# Mutating a minibinder against Bacillus subtilis YwsA

The surface this binder covers on YwsA, an uncharacterized Bacillus subtilis protein, combines an aromatic stretch near the N-terminus, strands bearing charged and aromatic side chains, and several acidic loops. The binder is a helical protein of 92 residues. All structures and binding outcomes here are computed predictions, not experimental measurements.

Target sequence: MDQFEAAYESYKARQTTADQENVPSGKEEIIAVRRNEEDNIIAVKTNTGRELDYPTALSEAKSGKLAHVDVFHKYGRDILRSEPDGIKENNLSELPDF

Starting binder: SLSELRRRFKMPGPSPKQERMYNFMIGMYMRFLNLFVNMPDSELSERFVRRFMYDYFYDRLDIDNSKDERFVNDLASKMVKSVWDEVMRLKQ

Co-folded model of the target and the binder:
């Protein structure tokens, strides 16, 4: 099956859910991250002072409570990533450590 | 050509793994372009192209850490802009 991998698996089984990419309202922003020795994010800090471990950050991102991130599903694991919005300043990789 | 794309999307000092990701991503440029050029205009937008390409790269690449993610995001951002601009040019 090619045809550019079946139009990328019928664009990933029709990326569902109204992606409400509107201006975030009432959402907290991630302002810093903690990384382990392997440079993986293990915690985030929000603009309201909360420190969330990675599983909690995933849960809050899934609930729509965190700005500028989404949860990408890959091979039975969830990945917190920067929402692909073209704004480099929103990228998690650009955030300072705490 | 591949060498033109490599010049257009030059990346500083990649690790061996990042070089492999680079080669994969650059190798996909023409496939994205051909796919999107042949889509109805009503289904296209820069936002669509951006999400499609980022999702594809996140699915196909082994992004293990922040440095690899920064590398992929930096390159993908440049590629999305170039692919979108070229799609718009070719559809005029």

Each trial mutates the template, meaning the best binder so far, and is judged against it. Mutations carry forward only when a variant becomes the template.

## F52→V + D55→A

Binder F52 rests against target F4, Y8 and Y11, while binder D55 contacts target Y8, Y11, Q15, F72 and R81. Is replacing both a help, a hindrance or neither?

A large predicted hindrance. No reliable binding arrangement emerges, plausibly because the smaller side chains give up aromatic packing and a salt bridge together.

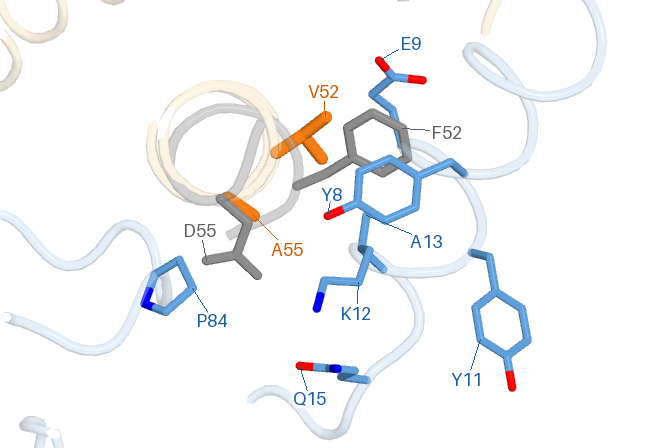
F52→V + D55→A, with old side chains gray, new ones orange, and target Y8, E9, Y11, K12, A13, Q15 and P84 blue. These views use one predicted model apiece and draw its polar contacts as dashes; the text goes by what most predictions agree on, which may be fewer bonds.

## S66→D + L90→R

Binder S66 hydrogen-bonds to target R35 and D39; binder L90 has no lasting contact. Is this variant predicted to strengthen or weaken binding?

To weaken it. The aspartate loses the bond to target R35 and sits beside target D39, suggesting repulsion between like charges. The arginine finds no steady partner.

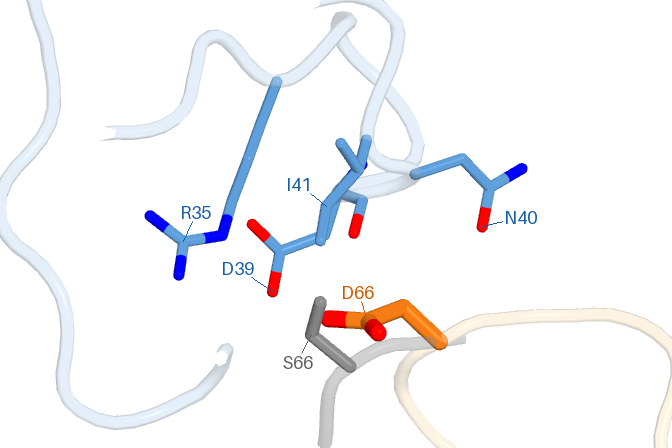
S66→D with target R35, D39, N40 and I41.

## Y58→W + D59→Q

Binder Y58 lies against target F72 and R81; binder D59 touches target Y8 and F72 and pairs with target K12. Do these mutations make a weaker binder?

No, a slightly stronger one in prediction, and it becomes the template. Tryptophan keeps the same partners, perhaps covering them more fully, while glutamine gives up the salt bridge. Either could be responsible.

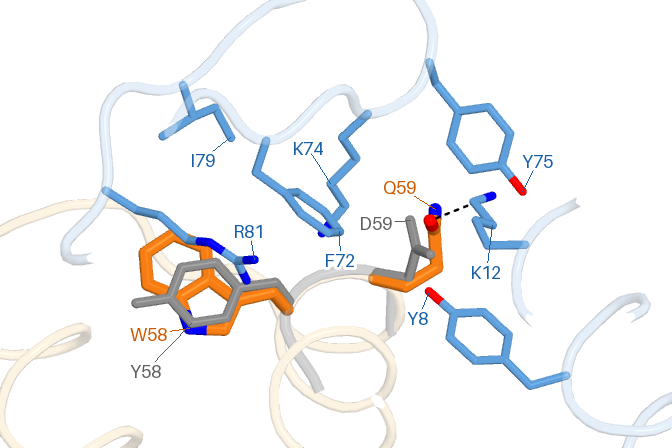
Y58→W + D59→Q with target Y8, K12, F72, K74 and R81.

## W58→S + Q59→P

In helix 3, binder W58 covers target F72 and R81, and binder Q59 meets target Y8. Would serine and proline make binding worse or better?

Far worse, as modelled, with no convincing complex. Removing the ring probably costs packing, and proline, lacking a backbone NH, may distort the helix.

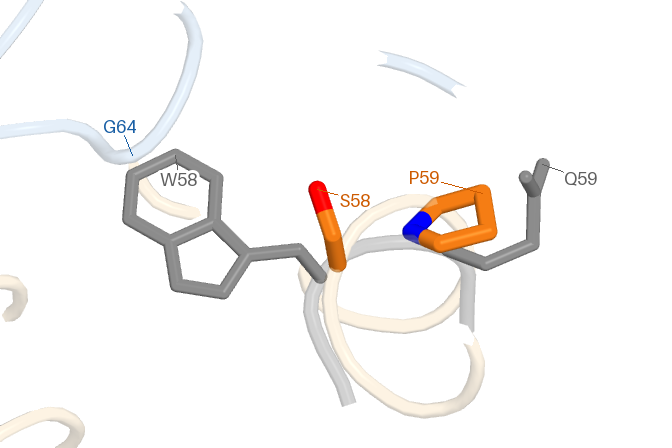
W58→S + Q59→P with target G64, the old binder overlaid on the new pose.

## D55→M + D62→E

Binder D55 hydrogen-bonds to target Y11 and forms a salt bridge with target R81; binder D62 only grazes target K74. Which way does predicted binding move?

Sharply downward, and the binder's placement becomes uncertain. Methionine cannot reproduce aspartate's polar bonds, a likelier cause than the conservative glutamate, though neither is tested alone.

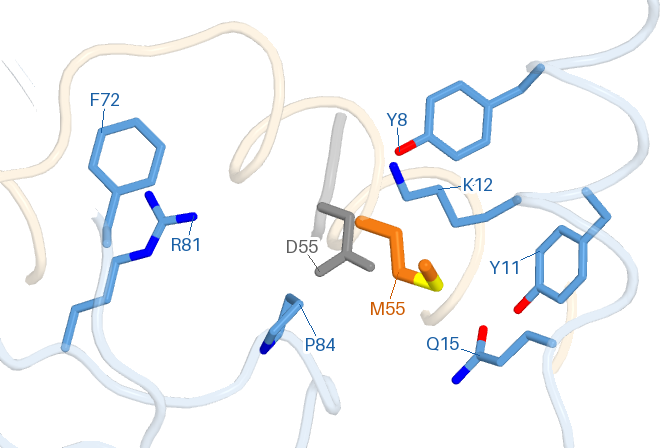
D55→M with target Y8, Y11, F72 and R81.

## K67→F

Binder K67, in helix 4, bonds to target D39 through its backbone. How does the phenylalanine variant compare with the template?

It is expected to bind more weakly. The backbone bond survives and the ring leans on target D39. This acidic loop may prefer a positive neighbor to a hydrophobic one.

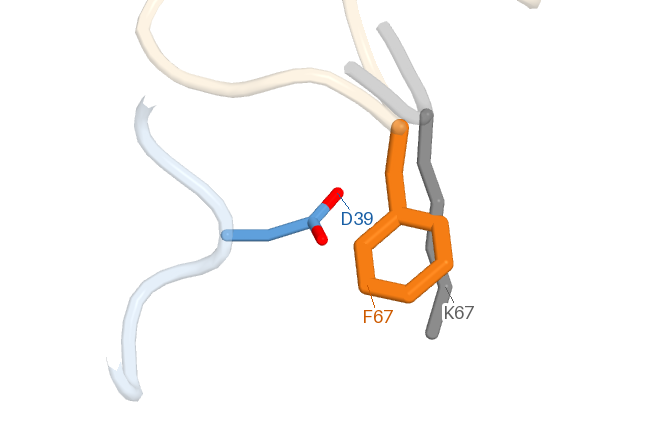
K67→F with target D39.

## R31→F + R51→M

Binder R31 and R51 form salt bridges with target D2 and D70, respectively. What is the verdict on making both hydrophobic?

A predicted hindrance. Phenylalanine turns to target M1, and methionine touches target Y11 and P84. Both bridges disappear, and binder M28 and F32 leave target F4, which together probably explains the decline.

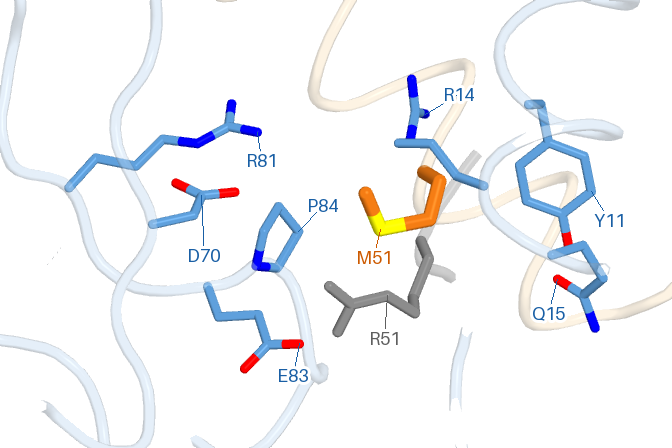
R51→M with target Y11, D70, R81 and P84.

## L35→V + W58→Y

Binder L35 touches target F4, and binder W58 sits on target F72 and R81. Should these smaller side chains strengthen or weaken binding?

Neither; predicted binding stays about the same. Both replacements keep those partners, presumably because one remains hydrophobic and the other aromatic.

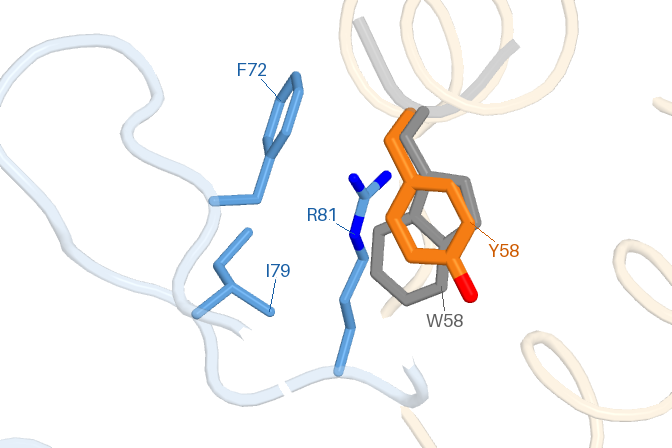
W58→Y with target F72, I79 and R81.

## L61→Q

Binder L61, in a loop, makes a backbone hydrogen bond to target K74. Does glutamine weaken binding?

No, computed binding is essentially unchanged. The same bond persists, as suits a contact that does not use the side chain.

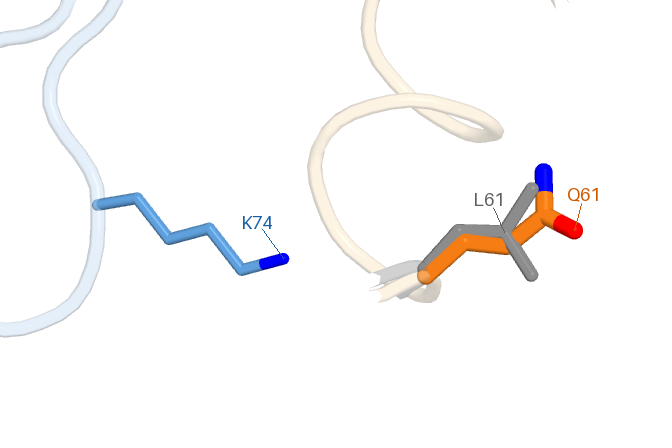
L61→Q with target K74.

## L35→D + F52→I

Binder L35 and F52 both meet target F4, and the latter also reaches target A7, Y8 and Y11. Would this pair make binding worse or better?

Much worse in prediction, leaving no dependable pose. A charge in a hydrophobic cluster and the loss of an aromatic ring could each contribute.

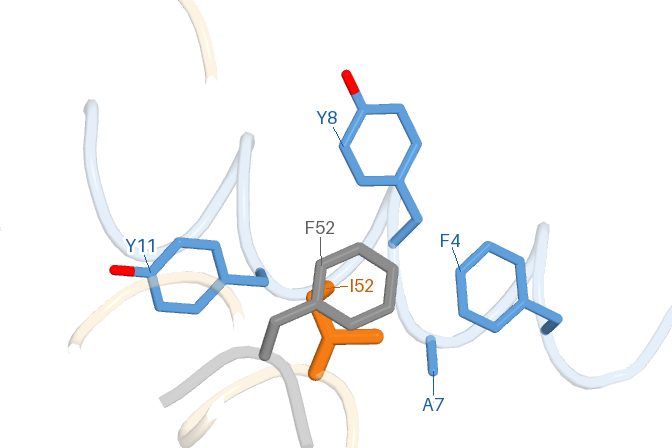
F52→I with target F4, A7, Y8 and Y11.

## R70→Y

Binder R70, in helix 4, bonds to the backbone of target S93 and pairs with target E94. In which direction does tyrosine shift binding?

There is no appreciable predicted shift. Tyrosine lies against target K88 and S93 and hydrogen-bonds to that lysine, possibly offsetting the lost salt bridge.

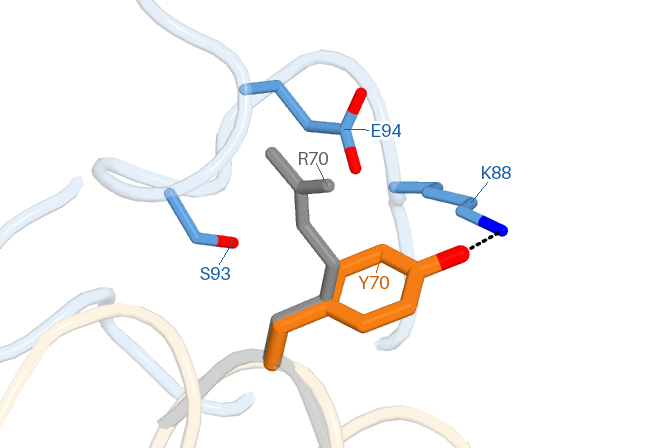
R70→Y with target K88, S93 and E94.

## R50→S + R70→H

Binder R50 runs along target P84, D85 and G86, while binder R70 engages target S93 and E94. How does this variant bind relative to the template?

More weakly, as computed. Serine bonds to the backbone of target P84 and histidine to target S93, but contacts with target G86 and E94 vanish. Shorter side chains may cover this region less well.

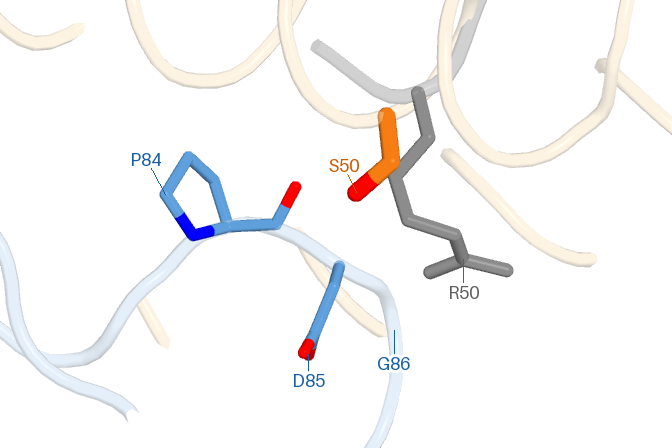
R50→S with target P84, D85 and G86.

## E46→L + W58→Y

Binder E46 has no regular partner, whereas binder W58 contacts target F72 and R81. Do these mutations help or hinder?

Neither, really, in prediction. Leucine makes no lasting contact and tyrosine preserves the packing, again suggesting that either ring serves at binder position 58.

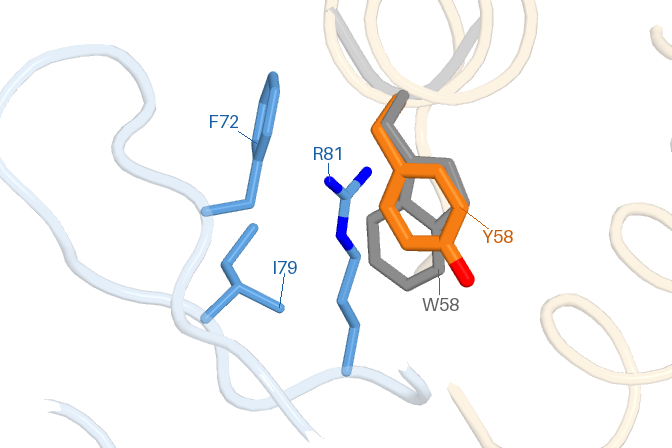
W58→Y with target F72, I79 and R81.

## D64→L + N65→S

In the binder's loop, D64 brushes target N40 and R77, and binder N65 rests on target D39. Is binding predicted to strengthen or weaken?

To strengthen, and this variant becomes the template. Serine keeps its contact and adds a backbone hydrogen bond to target N40; leucine remains peripheral. The new bond may help, as may removing negative charge near an acidic loop.

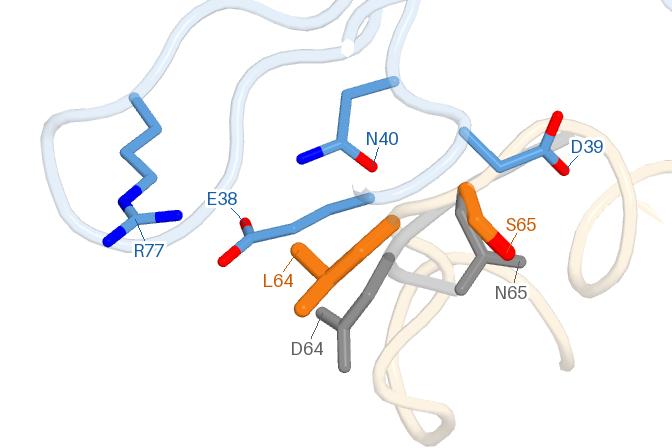
D64→L + N65→S with target E38, D39, N40 and R77.

## M28→V + N73→R

Binder M28 presses on target F4, while binder N73 only skims target S82 and N91. Does this pair make a weaker binder?

Yes, far weaker by prediction, with no well-defined complex. Valine may be too short to reach the ring, or arginine may crowd its surroundings; the trial cannot separate these possibilities.

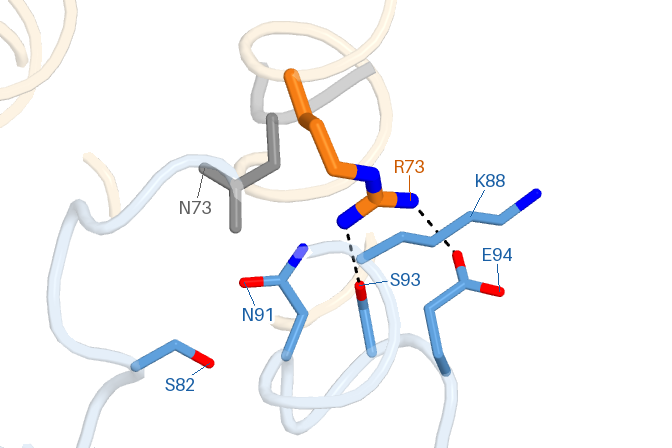
N73→R with target S82, K88, N91, S93 and E94.

## R50→I + R70→H

Binder R50 now touches target D85 and G86, and binder R70 still holds target S93 and E94. Would isoleucine and histidine do worse or better?

Far worse, as modelled. Isoleucine meets target P84 and D85, and histidine hydrogen-bonds to target E94. Losing two positive charges near acidic residues may hurt, though the contacts hardly explain so large a drop.

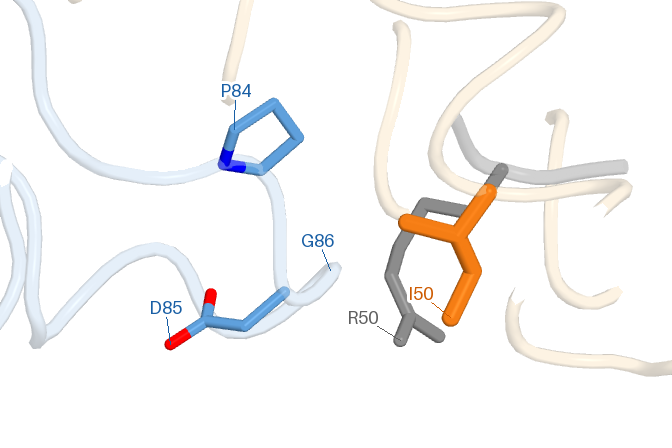
R50→I with target P84, D85 and G86.

## F48→Q

Binder F48, in helix 3, has no consistent contact with the target. Which way does glutamine move binding?

Upward: predicted binding improves, and the variant becomes the template. Glutamine has no steady partner either, and binder R51 loses a salt bridge to target E83, so the contacts leave the gain unexplained.

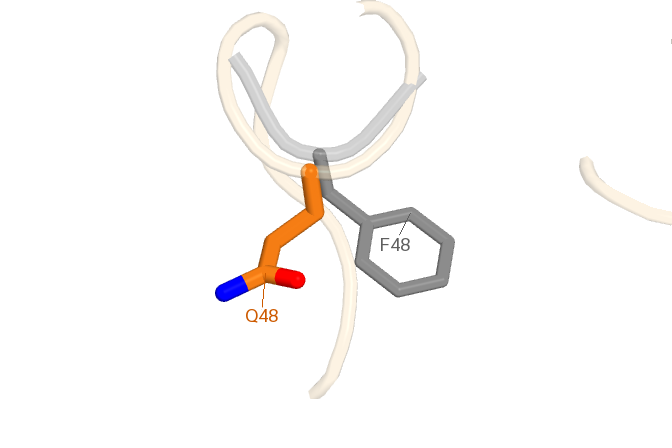
F48→Q, with no target residue near enough to draw.

## E4→L + S77→R

Neither binder E4, in helix 1, nor binder S77, in helix 4, steadily touches the target. How does this variant compare with the template?

It is predicted to bind slightly more tightly and becomes the template. Leucine remains uninvolved, while arginine reaches target G86 and K88. The added packing may outweigh repulsion from that lysine, although neither mutation is isolated.

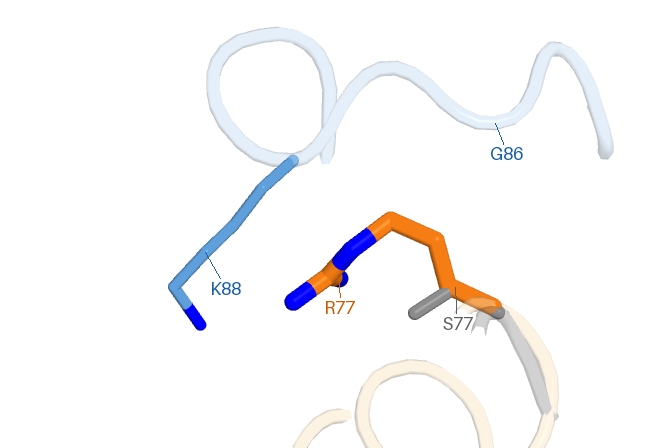
S77→R with target G86 and K88.

## Which design comes out best?

The last template, which carries Y58→W + D59→Q + D64→L + N65→S + F48→Q + E4→L + S77→R. Its predicted binding is far better than the starting binder's, and its interface is modelled with confidence.

Final binder: SLSLLRRRFKMPGPSPKQERMYNFMIGMYMRFLNLFVNMPDSELSERQVRRFMYDYFWQRLDILSSKDERFVNDLARKMVKSVWDEVMRLKQ

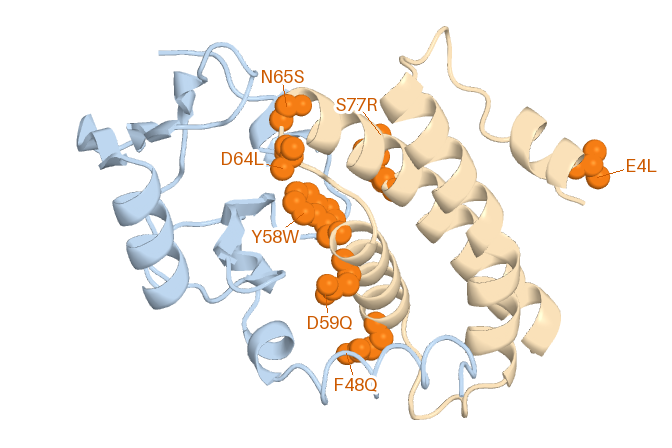
The whole final complex, with the target pale blue, the binder pale orange and side chains that differ from the start as orange spheres.

## What does this target want from a binder?

The predictions favor hydrophobic side chains at binder positions 28, 32 and 35 around target F4, with binder F52 and Y56 against the aromatic N-terminal stretch. Alongside, they favor aspartate at binder position 55, bonding to target Y11 and R81, and tryptophan or tyrosine at 58 over target F72.

Around that core, they favor binder arginines at 31, 50 and 51 near target acids. Facing the loop around target D39, the preferred binder combination is an uncharged residue at 64, serines at 65 and 66, and lysine at 67. Binder position 48 does better with glutamine than phenylalanine, 70 accepts arginine or tyrosine, and arginine at 77 may add a little.

They disfavor shrinking or charging the hydrophobic core, although valine is tolerated at binder position 35. They also argue against proline in helix 3, added negative charge beside target D39, and stripping arginines from the rim. Most of these lessons come from paired mutations, so each position's share remains an inference.